# A minibinder at the helical face of a DUF1273 protein

The target was a DUF1273 domain-containing protein from a Clostridiales bacterium. Its site comprised a helical face, where lysines flanked nonpolar side chains, and the adjoining loops and strands.

Target sequence: MEQLRIETTEKITSCAFTGHRRLGEDFDPERLKKEIESCVSRGVSLFYCGMAAGFDLYAAECVVELKRKLPFLRLAACIPCDGQEKYFSFEDKKRYVKILASCDEKILLAERYFRGCMQRRNAYMAERADALIAYCRKEKGGAAHTLNCFLKKGKPVFNV

Starting binder sequence: GPSLKGMSPEERRAELIRRRQARVAYYSELVDELFELYDKAKTKKLKKKVWAAAMNVRKSTIRSPNEIRRLVQ

Co-folded model of the target and the binder:
């Protein structure tokens, strides 16, 4: 599941992230960084991030750092609802704001939380992004659902 | 920044990238300054004002760091 073959020669120009809200001991930051760079080498210039705590914030920070070297890269925040960061830790709230200041696009999908807004944000990304970088270790949950959405669409998935 | 009128496609693309980089740098530095001010703030009232200003960066096109600093002075 870590790498999928692309059965067509269609160009990939955008990539989304999905992953768990906590980074376990099995999380390898260097694998993530290499996969981001690999996607850029394949033509990706736009990354979508759902801005959740955990993997999303880490991946967004990697893109922000890479943008310093490669200024054509863009980062789009896909925010499920205003106040998404309400229950983040103090440090994660600071990361959230800092990342958003570095985003090229900010897409607010709902003004208020409602049941299902996170799933709607994930569907928005799956519809628009050409590929997915995932940190997914579970068969169920938001990350798994998003990963399966990309697979059903025939889009490349790189599980790091 | 400069007018895009009269630029070639290549010149226009380069200028738009430069504008994005400048805007990102501007807001990134503003957020750093606001978090530094938050750490230095002596009262809870000032900390709340500075925090609100930092959170507001995600929503607004702040034109000048001085406007943000005035809100927290």
């Amino acid at each position: 599941m870590e790498q999928l073959r692309i059965e067509t020669t269609e160009k990939i120009t955008s990539c989304a992230f999905t992953g768990h809200r906590r980074l376990g001991e099995d999380f390898d930051p260097e694998r993530l960084k290499k996969e981001i760079e690999s996607c850029v080498s394949r033509g990706v210039s736009l990354f979508y991030c759902g801005m959740a705590a955990g993997f999303d914030l880490y991946a967004a920070e990697c893109v922000v750092e890479l943008k310093r070297k490669l200024p054509f890269l863009r980062l789009a925040a896909c925010i499920p609802c205003d106040g998404q960061e309400k229950y983040f830790s103090f440090e994660d709230k600071k990361r959230y704001v800092k990342i958003l200041a570095s985003c090229d696009e900010k897409i607010l999908l709902a003004e208020r939380y409602f049941r299902g807004c996170m799933q709607r944000r994930n569907a928005y990304m799956a519809e628009r992004a050409d590929a997915l970088i995932a940190y997914c270790r579970k068969e169920k949950g938001g990350a798994a659902h998003t990963l399966n959405c990309f697979l059903k669409k025939g889009k490349p998935v790189f599980n790091v | 920044g400069p007018s895009l009128k009269g630029m070639s496609p290549e010149e226009r693309r380069a200028e738009l990238i430069r504008r994005r980089q400048a805007r990102v740098a501007y807001y990134s530095e503003l957020v750093d300054e606001l978090f530094e001010l938050y750490d230095k703030a002596k009262t809870k009232k000032l900390k709340k004002k500075v925090w609100a200003a930092a959170m507001n960066v995600r929503k607004s096109t702040i034109r000048s760091p001085n406007e943000i600093r005035r809100l927290v002075q």

All structures and binding outcomes here were computed predictions, not laboratory measurements. Each variant was made from the best binder so far, called the working design.

## The central face and its charged borders

The first variant had glutamine in place of Phe35, which lay against target Lys94 and Val97, and leucine in place of Ala54, which grazed that valine. The predicted effect on binding was unfavorable. Gln35 hydrogen-bonded to the backbone of target Lys94, probably a poor exchange for aromatic packing, while Leu54 gained no contact.

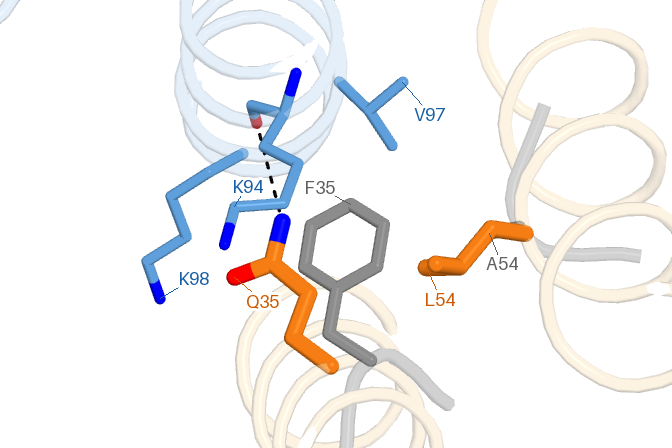
Glutamine in place of Phe35 and leucine in place of Ala54, with old side chains gray, new ones orange, and target Lys94, Val97 and Lys98 blue. Each close-up shows one of several predicted models, with close polar atoms joined by dashes; the text goes by what most predictions agree on, which may be fewer bonds.

Next came histidine in place of Ser28, which hydrogen-bonded to target Lys98, and methionine in place of Arg58, which formed salt bridges with target Asp82 and Glu85. Bearing both, the binder was predicted to bind less strongly. It shifted, with Met58 meeting target Leu100, Ala101 and Lys106, while His28 made little contact. Loosened contacts around target Pro71 may have contributed.

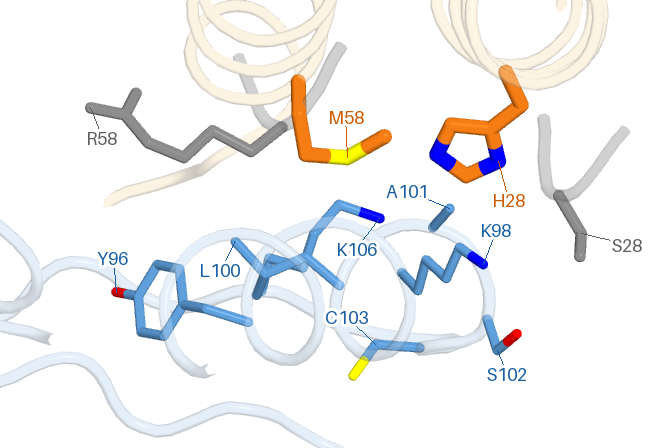
Methionine in place of Arg58 and histidine in place of Ser28, near target Lys98, Leu100, Ala101 and Lys106.

Glutamate in place of Arg20 and threonine in place of Lys59 altered residues paired with target Asp104 and Asp82, respectively. Modelled binding came out weaker than for the working design. Both salt bridges vanished, and Glu20 faced target Asp104, suggesting repulsion.

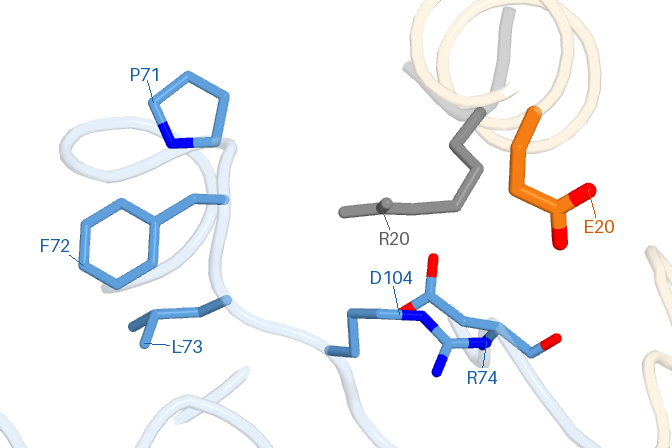
Glutamate in place of Arg20, near target Pro71, Arg74 and Asp104.

## The binder's periphery and second helix

Glutamate in place of Arg13 and alanine in place of Glu67 changed positions without lasting target contact. This binder was predicted to grip better and became the working design. Neither new residue engaged the target, so contacts did not explain the gain.

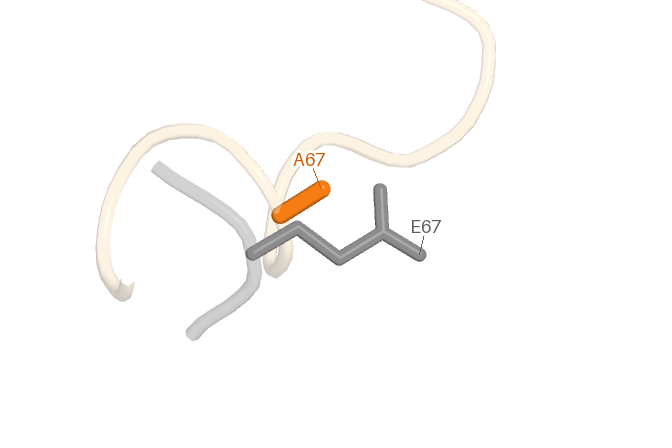
Alanine in place of Glu67, with no target residue near enough to show.

The following variant had glutamate in place of Ala25, outside the interface, and methionine in place of Arg58, which bridged to target Asp82 and Glu85 and touched Tyr96 and Leu100. Its predicted affinity came out ahead, and both replacements were kept. In a shifted pose, Met58 covered target Val97, Leu100 and Ala101, while binder Lys59 paired with target Glu85. Methionine plausibly suited this nonpolar patch, although its earlier loss alongside His28 suggested that context mattered.

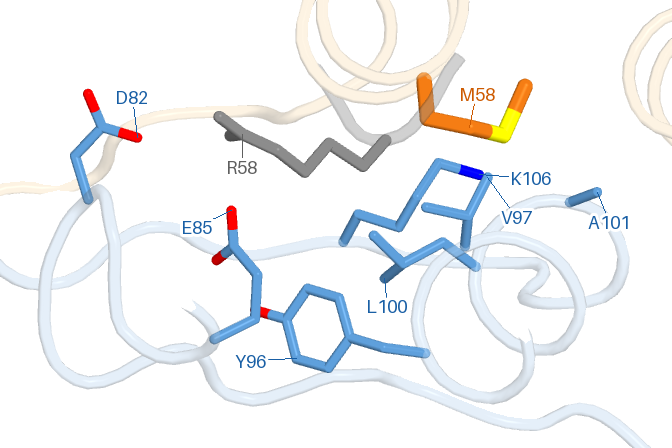
Methionine in place of Arg58, near target Val97, Leu100 and Ala101.

Lysine in place of Met58, on that patch, came with valine in place of Arg23 and glutamates in place of Arg18 and Ser64, all three making little or no contact. Predicted binding moved downward. Lys58 paired with target Glu85, but the binder shifted and its Trp51 left target Val97. The new salt bridge apparently could not offset the combined changes.

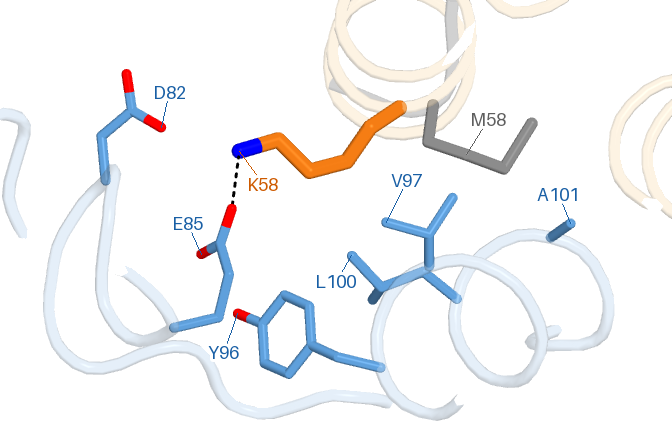
Lysine in place of Met58, near target Glu85, Tyr96, Val97 and Leu100.

## Around target Lys98 and Asp104

Lysine in place of Arg20, which touched target Arg74 and Asp104, was combined with histidine in place of Ser28, the partner of target Lys98. The computed effect was strongly unfavorable. Lys20 kept the salt bridge, and His28 hydrogen-bonded to target Lys98 and Ser102. The binder nevertheless moved and lost contacts at target Phe72, Ile79 and Glu85, perhaps outweighing those bonds.

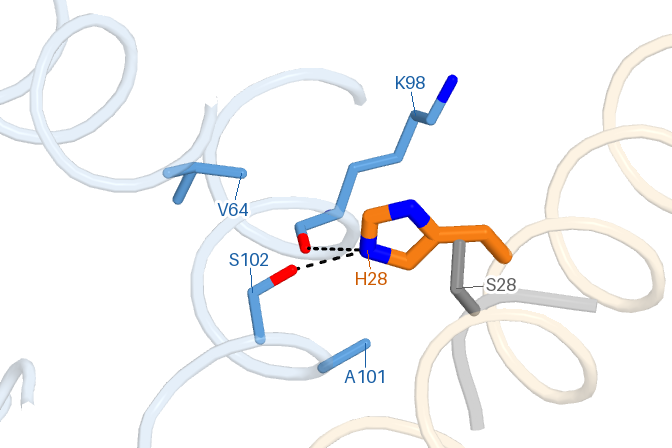
Histidine in place of Ser28, near target Lys98, Ala101 and Ser102.

Another variant had leucine in place of Val31, phenylalanine in place of both Tyr38 and Met55, and proline in place of Ile62. On the target, the old valine touched Val97 and Lys98; the tyrosine, Phe90; the methionine, Glu85 and Val97; and the isoleucine, Ile79, Lys106 and Leu108. Bearing these replacements, the binder was predicted to bind more strongly, and all were carried forward.

The first three positions kept their partners, while Pro62 made only glancing contact. As the binder resettled, its Asp39 paired with target Lys94 and its Met58 formed a backbone hydrogen bond with target Lys106. Better nonpolar fit may have helped, but no replacement could be credited alone.

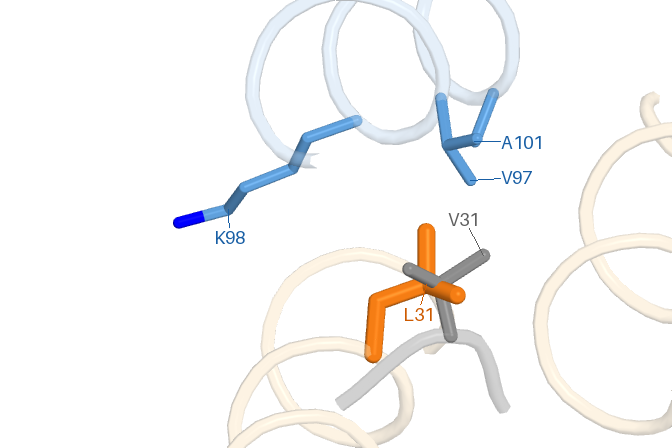
Leucine in place of Val31, near target Val97, Lys98 and Ala101.

Then came glutamate in place of Ile17, lysine in place of Arg20, arginine in place of Val24 and tyrosine in place of Phe38. The old residues' target partners included Phe72, Asp104, Ser102 and Phe90, respectively. Modelled binding came out weaker. Arg24 took over the salt bridge as Lys20 disengaged, but it approached target Lys67 while Glu17 approached target Asp104, both probably repulsive pairings.

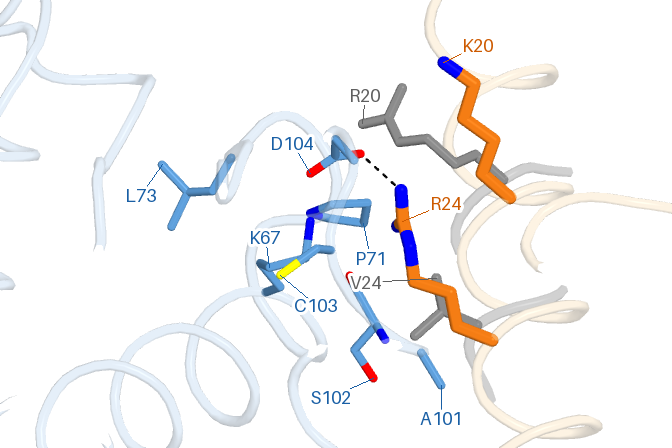
Arginine in place of Val24 and lysine in place of Arg20, near target Lys67, Ser102 and Asp104.

## The aromatic contacts and the binder's first helix

Leucine in place of both Trp51 and Phe55, which shared target Val97, accompanied proline in place of Arg20 and asparagine in place of Asp32, the partners of target Asp104 and Lys98. This binder was predicted to grip far worse. It could not be placed reliably, possibly because the changes shrank the packing surface, removed charges and put proline within a helix.

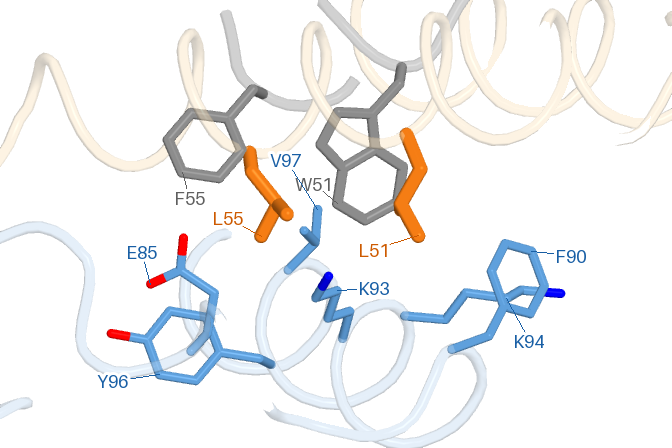
Leucines in place of Trp51 and Phe55, near target Glu85, Phe90 and Val97.

Lysine in place of Arg20 and histidine in place of Ser28 recurred, now with the arginine bonded to target Pro71 and Asp104 and the serine just brushing target Lys98. Predicted affinity came out behind the working design. His28 formed the same hydrogen bonds as before, and Lys20 kept only the salt bridge. Arginine's branched head may have been better at reaching both partners.

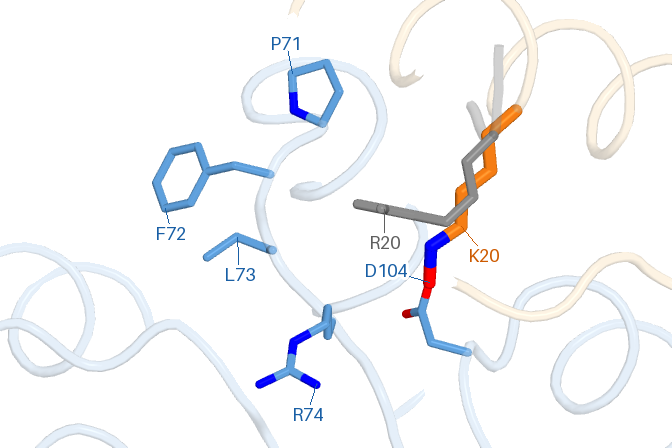
Lysine in place of Arg20, near target Pro71, Arg74 and Asp104.

Histidine in place of Ser28, beside target Lys98, was then paired with glutamate in place of Ala52, which had no lasting contact. The direction of predicted binding was downward. His28 again bonded to target Lys98 and Ser102, but binder Asp39 lost its salt bridge, a possible cost.

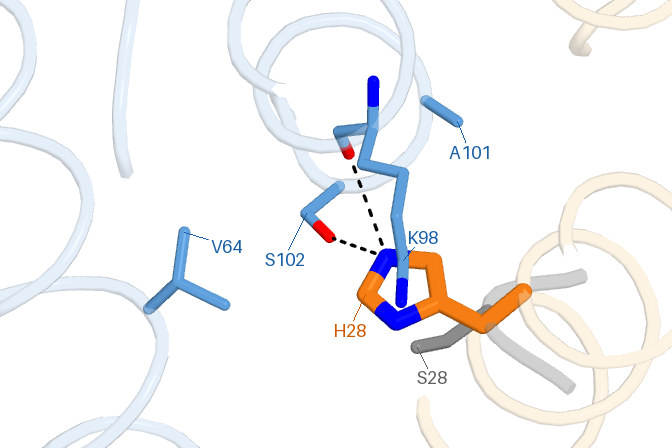
Histidine in place of Ser28, near target Val64, Lys98 and Ser102.

Methionine in place of Leu31, serine in place of Phe35 and glycine in place of Ala54 altered neighbors of target Val97, while arginine in place of Asp39 altered the partner of target Lys94. The predicted effect was strongly unfavorable. No dependable bound arrangement emerged, leaving lost packing, charge repulsion and a more flexible helix as conjectures.

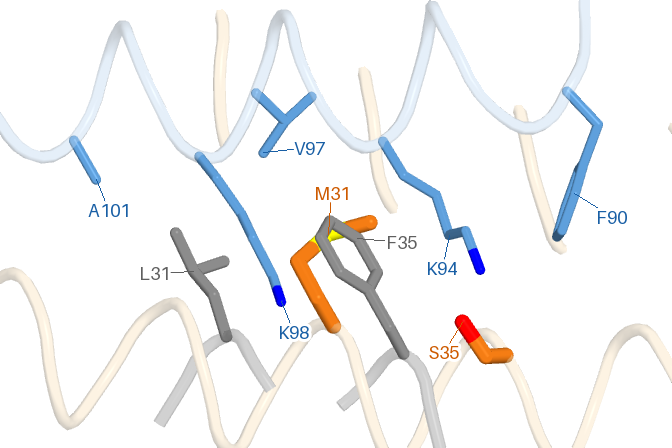
Methionine in place of Leu31 and serine in place of Phe35, near target Lys94, Val97 and Lys98.

Lysine in place of Arg20 and arginine in place of Gln21, both at target Pro71, came with tyrosine in place of Met58 and alanine in place of Pro62, both near target Lys106. So altered, the binder was predicted to bind far less strongly. Its placement was too uncertain to assign contacts, though tyrosine may have crowded the patch that methionine occupied.

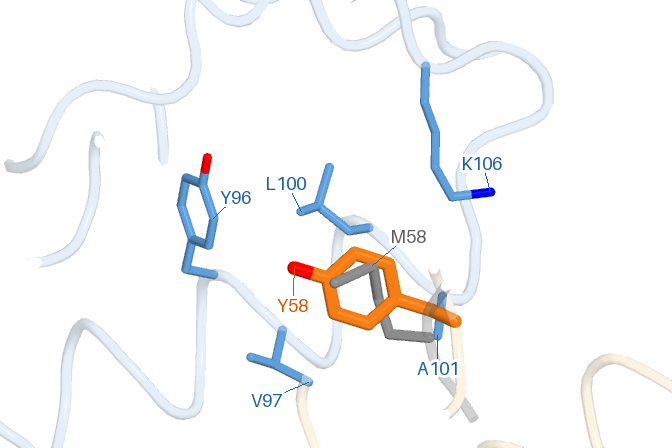
Tyrosine in place of Met58, near target Val97, Leu100, Ala101 and Lys106.

Arginine in place of Gln21, which rested on target Pro71, was also combined with isoleucine in place of Phe35, which spanned target Lys94 and Val97. Computed binding came out much weaker. Arg21 only skimmed target Arg68 and Pro71, and Ile35 touched target Lys94 and Lys98 but missed Val97. As with glutamine at position 35, losing the ring's reach probably contributed.

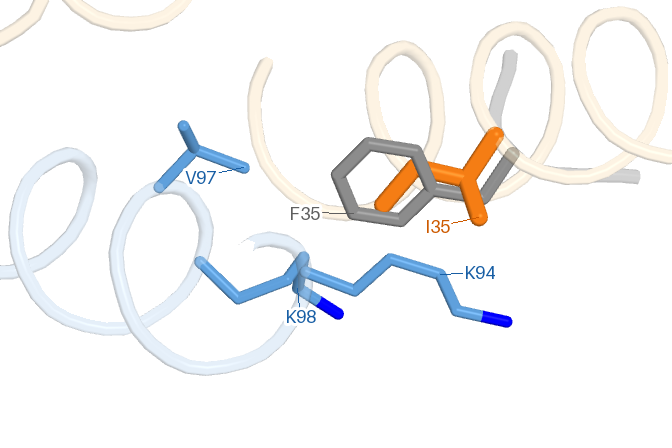
Isoleucine in place of Phe35, near target Lys94, Val97 and Lys98.

Histidines in place of Ser28 and Phe38 changed a faint contact with target Lys98 and a packing contact with target Phe90. This binder was expected to grip worse. His38 kept its partner and His28 made its familiar bonds, but binder Asp39 again lost its salt bridge. The more polar ring at position 38 may also have suited its neighbor less well.

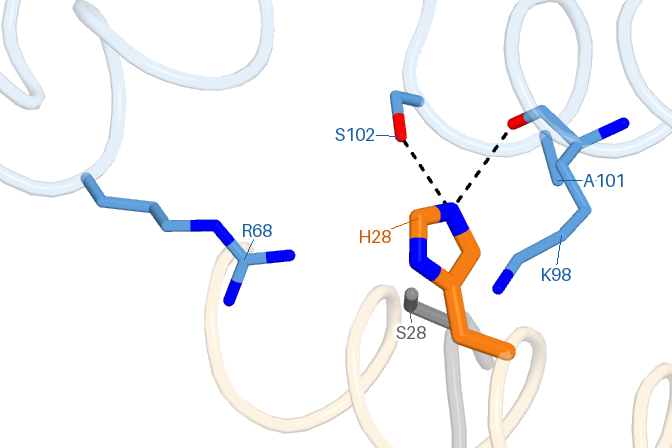
Histidine in place of Ser28, near target Arg68, Lys98 and Ser102.

## The interface as a whole

The best design carried Glu13, Glu25, Leu31, Phe38, Phe55, Met58, Pro62 and Ala67. It was predicted to bind far better than the starting binder, with a confidently modelled interface.

Final binder sequence: GPSLKGMSPEEREAELIRRRQARVEYYSELLDELFELFDKAKTKKLKKKVWAAAFNVMKSTPRSPNAIRRLVQ

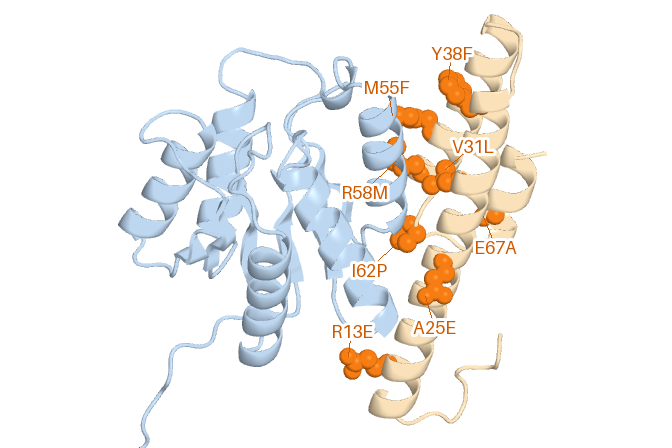
The final complex, with the target pale blue, the binder pale orange and side chains differing from the start as orange spheres.

The predictions favored nonpolar cover for target Phe90, Val97, Leu100 and Ala101: aromatic rings at binder positions 35, 38, 51 and 55, leucine at 31 and methionine at 58. Around this center they favored complementary charges, with binder Arg20, Asp32 and Asp39 facing target Asp104, Lys98 and Lys94.

They disfavored every variant that replaced binder Arg20 or Phe35, shrank the central rings, or put histidine at position 28, even when it added hydrogen bonds. Because replacements always came in groups, these preferences remained inferences about individual positions.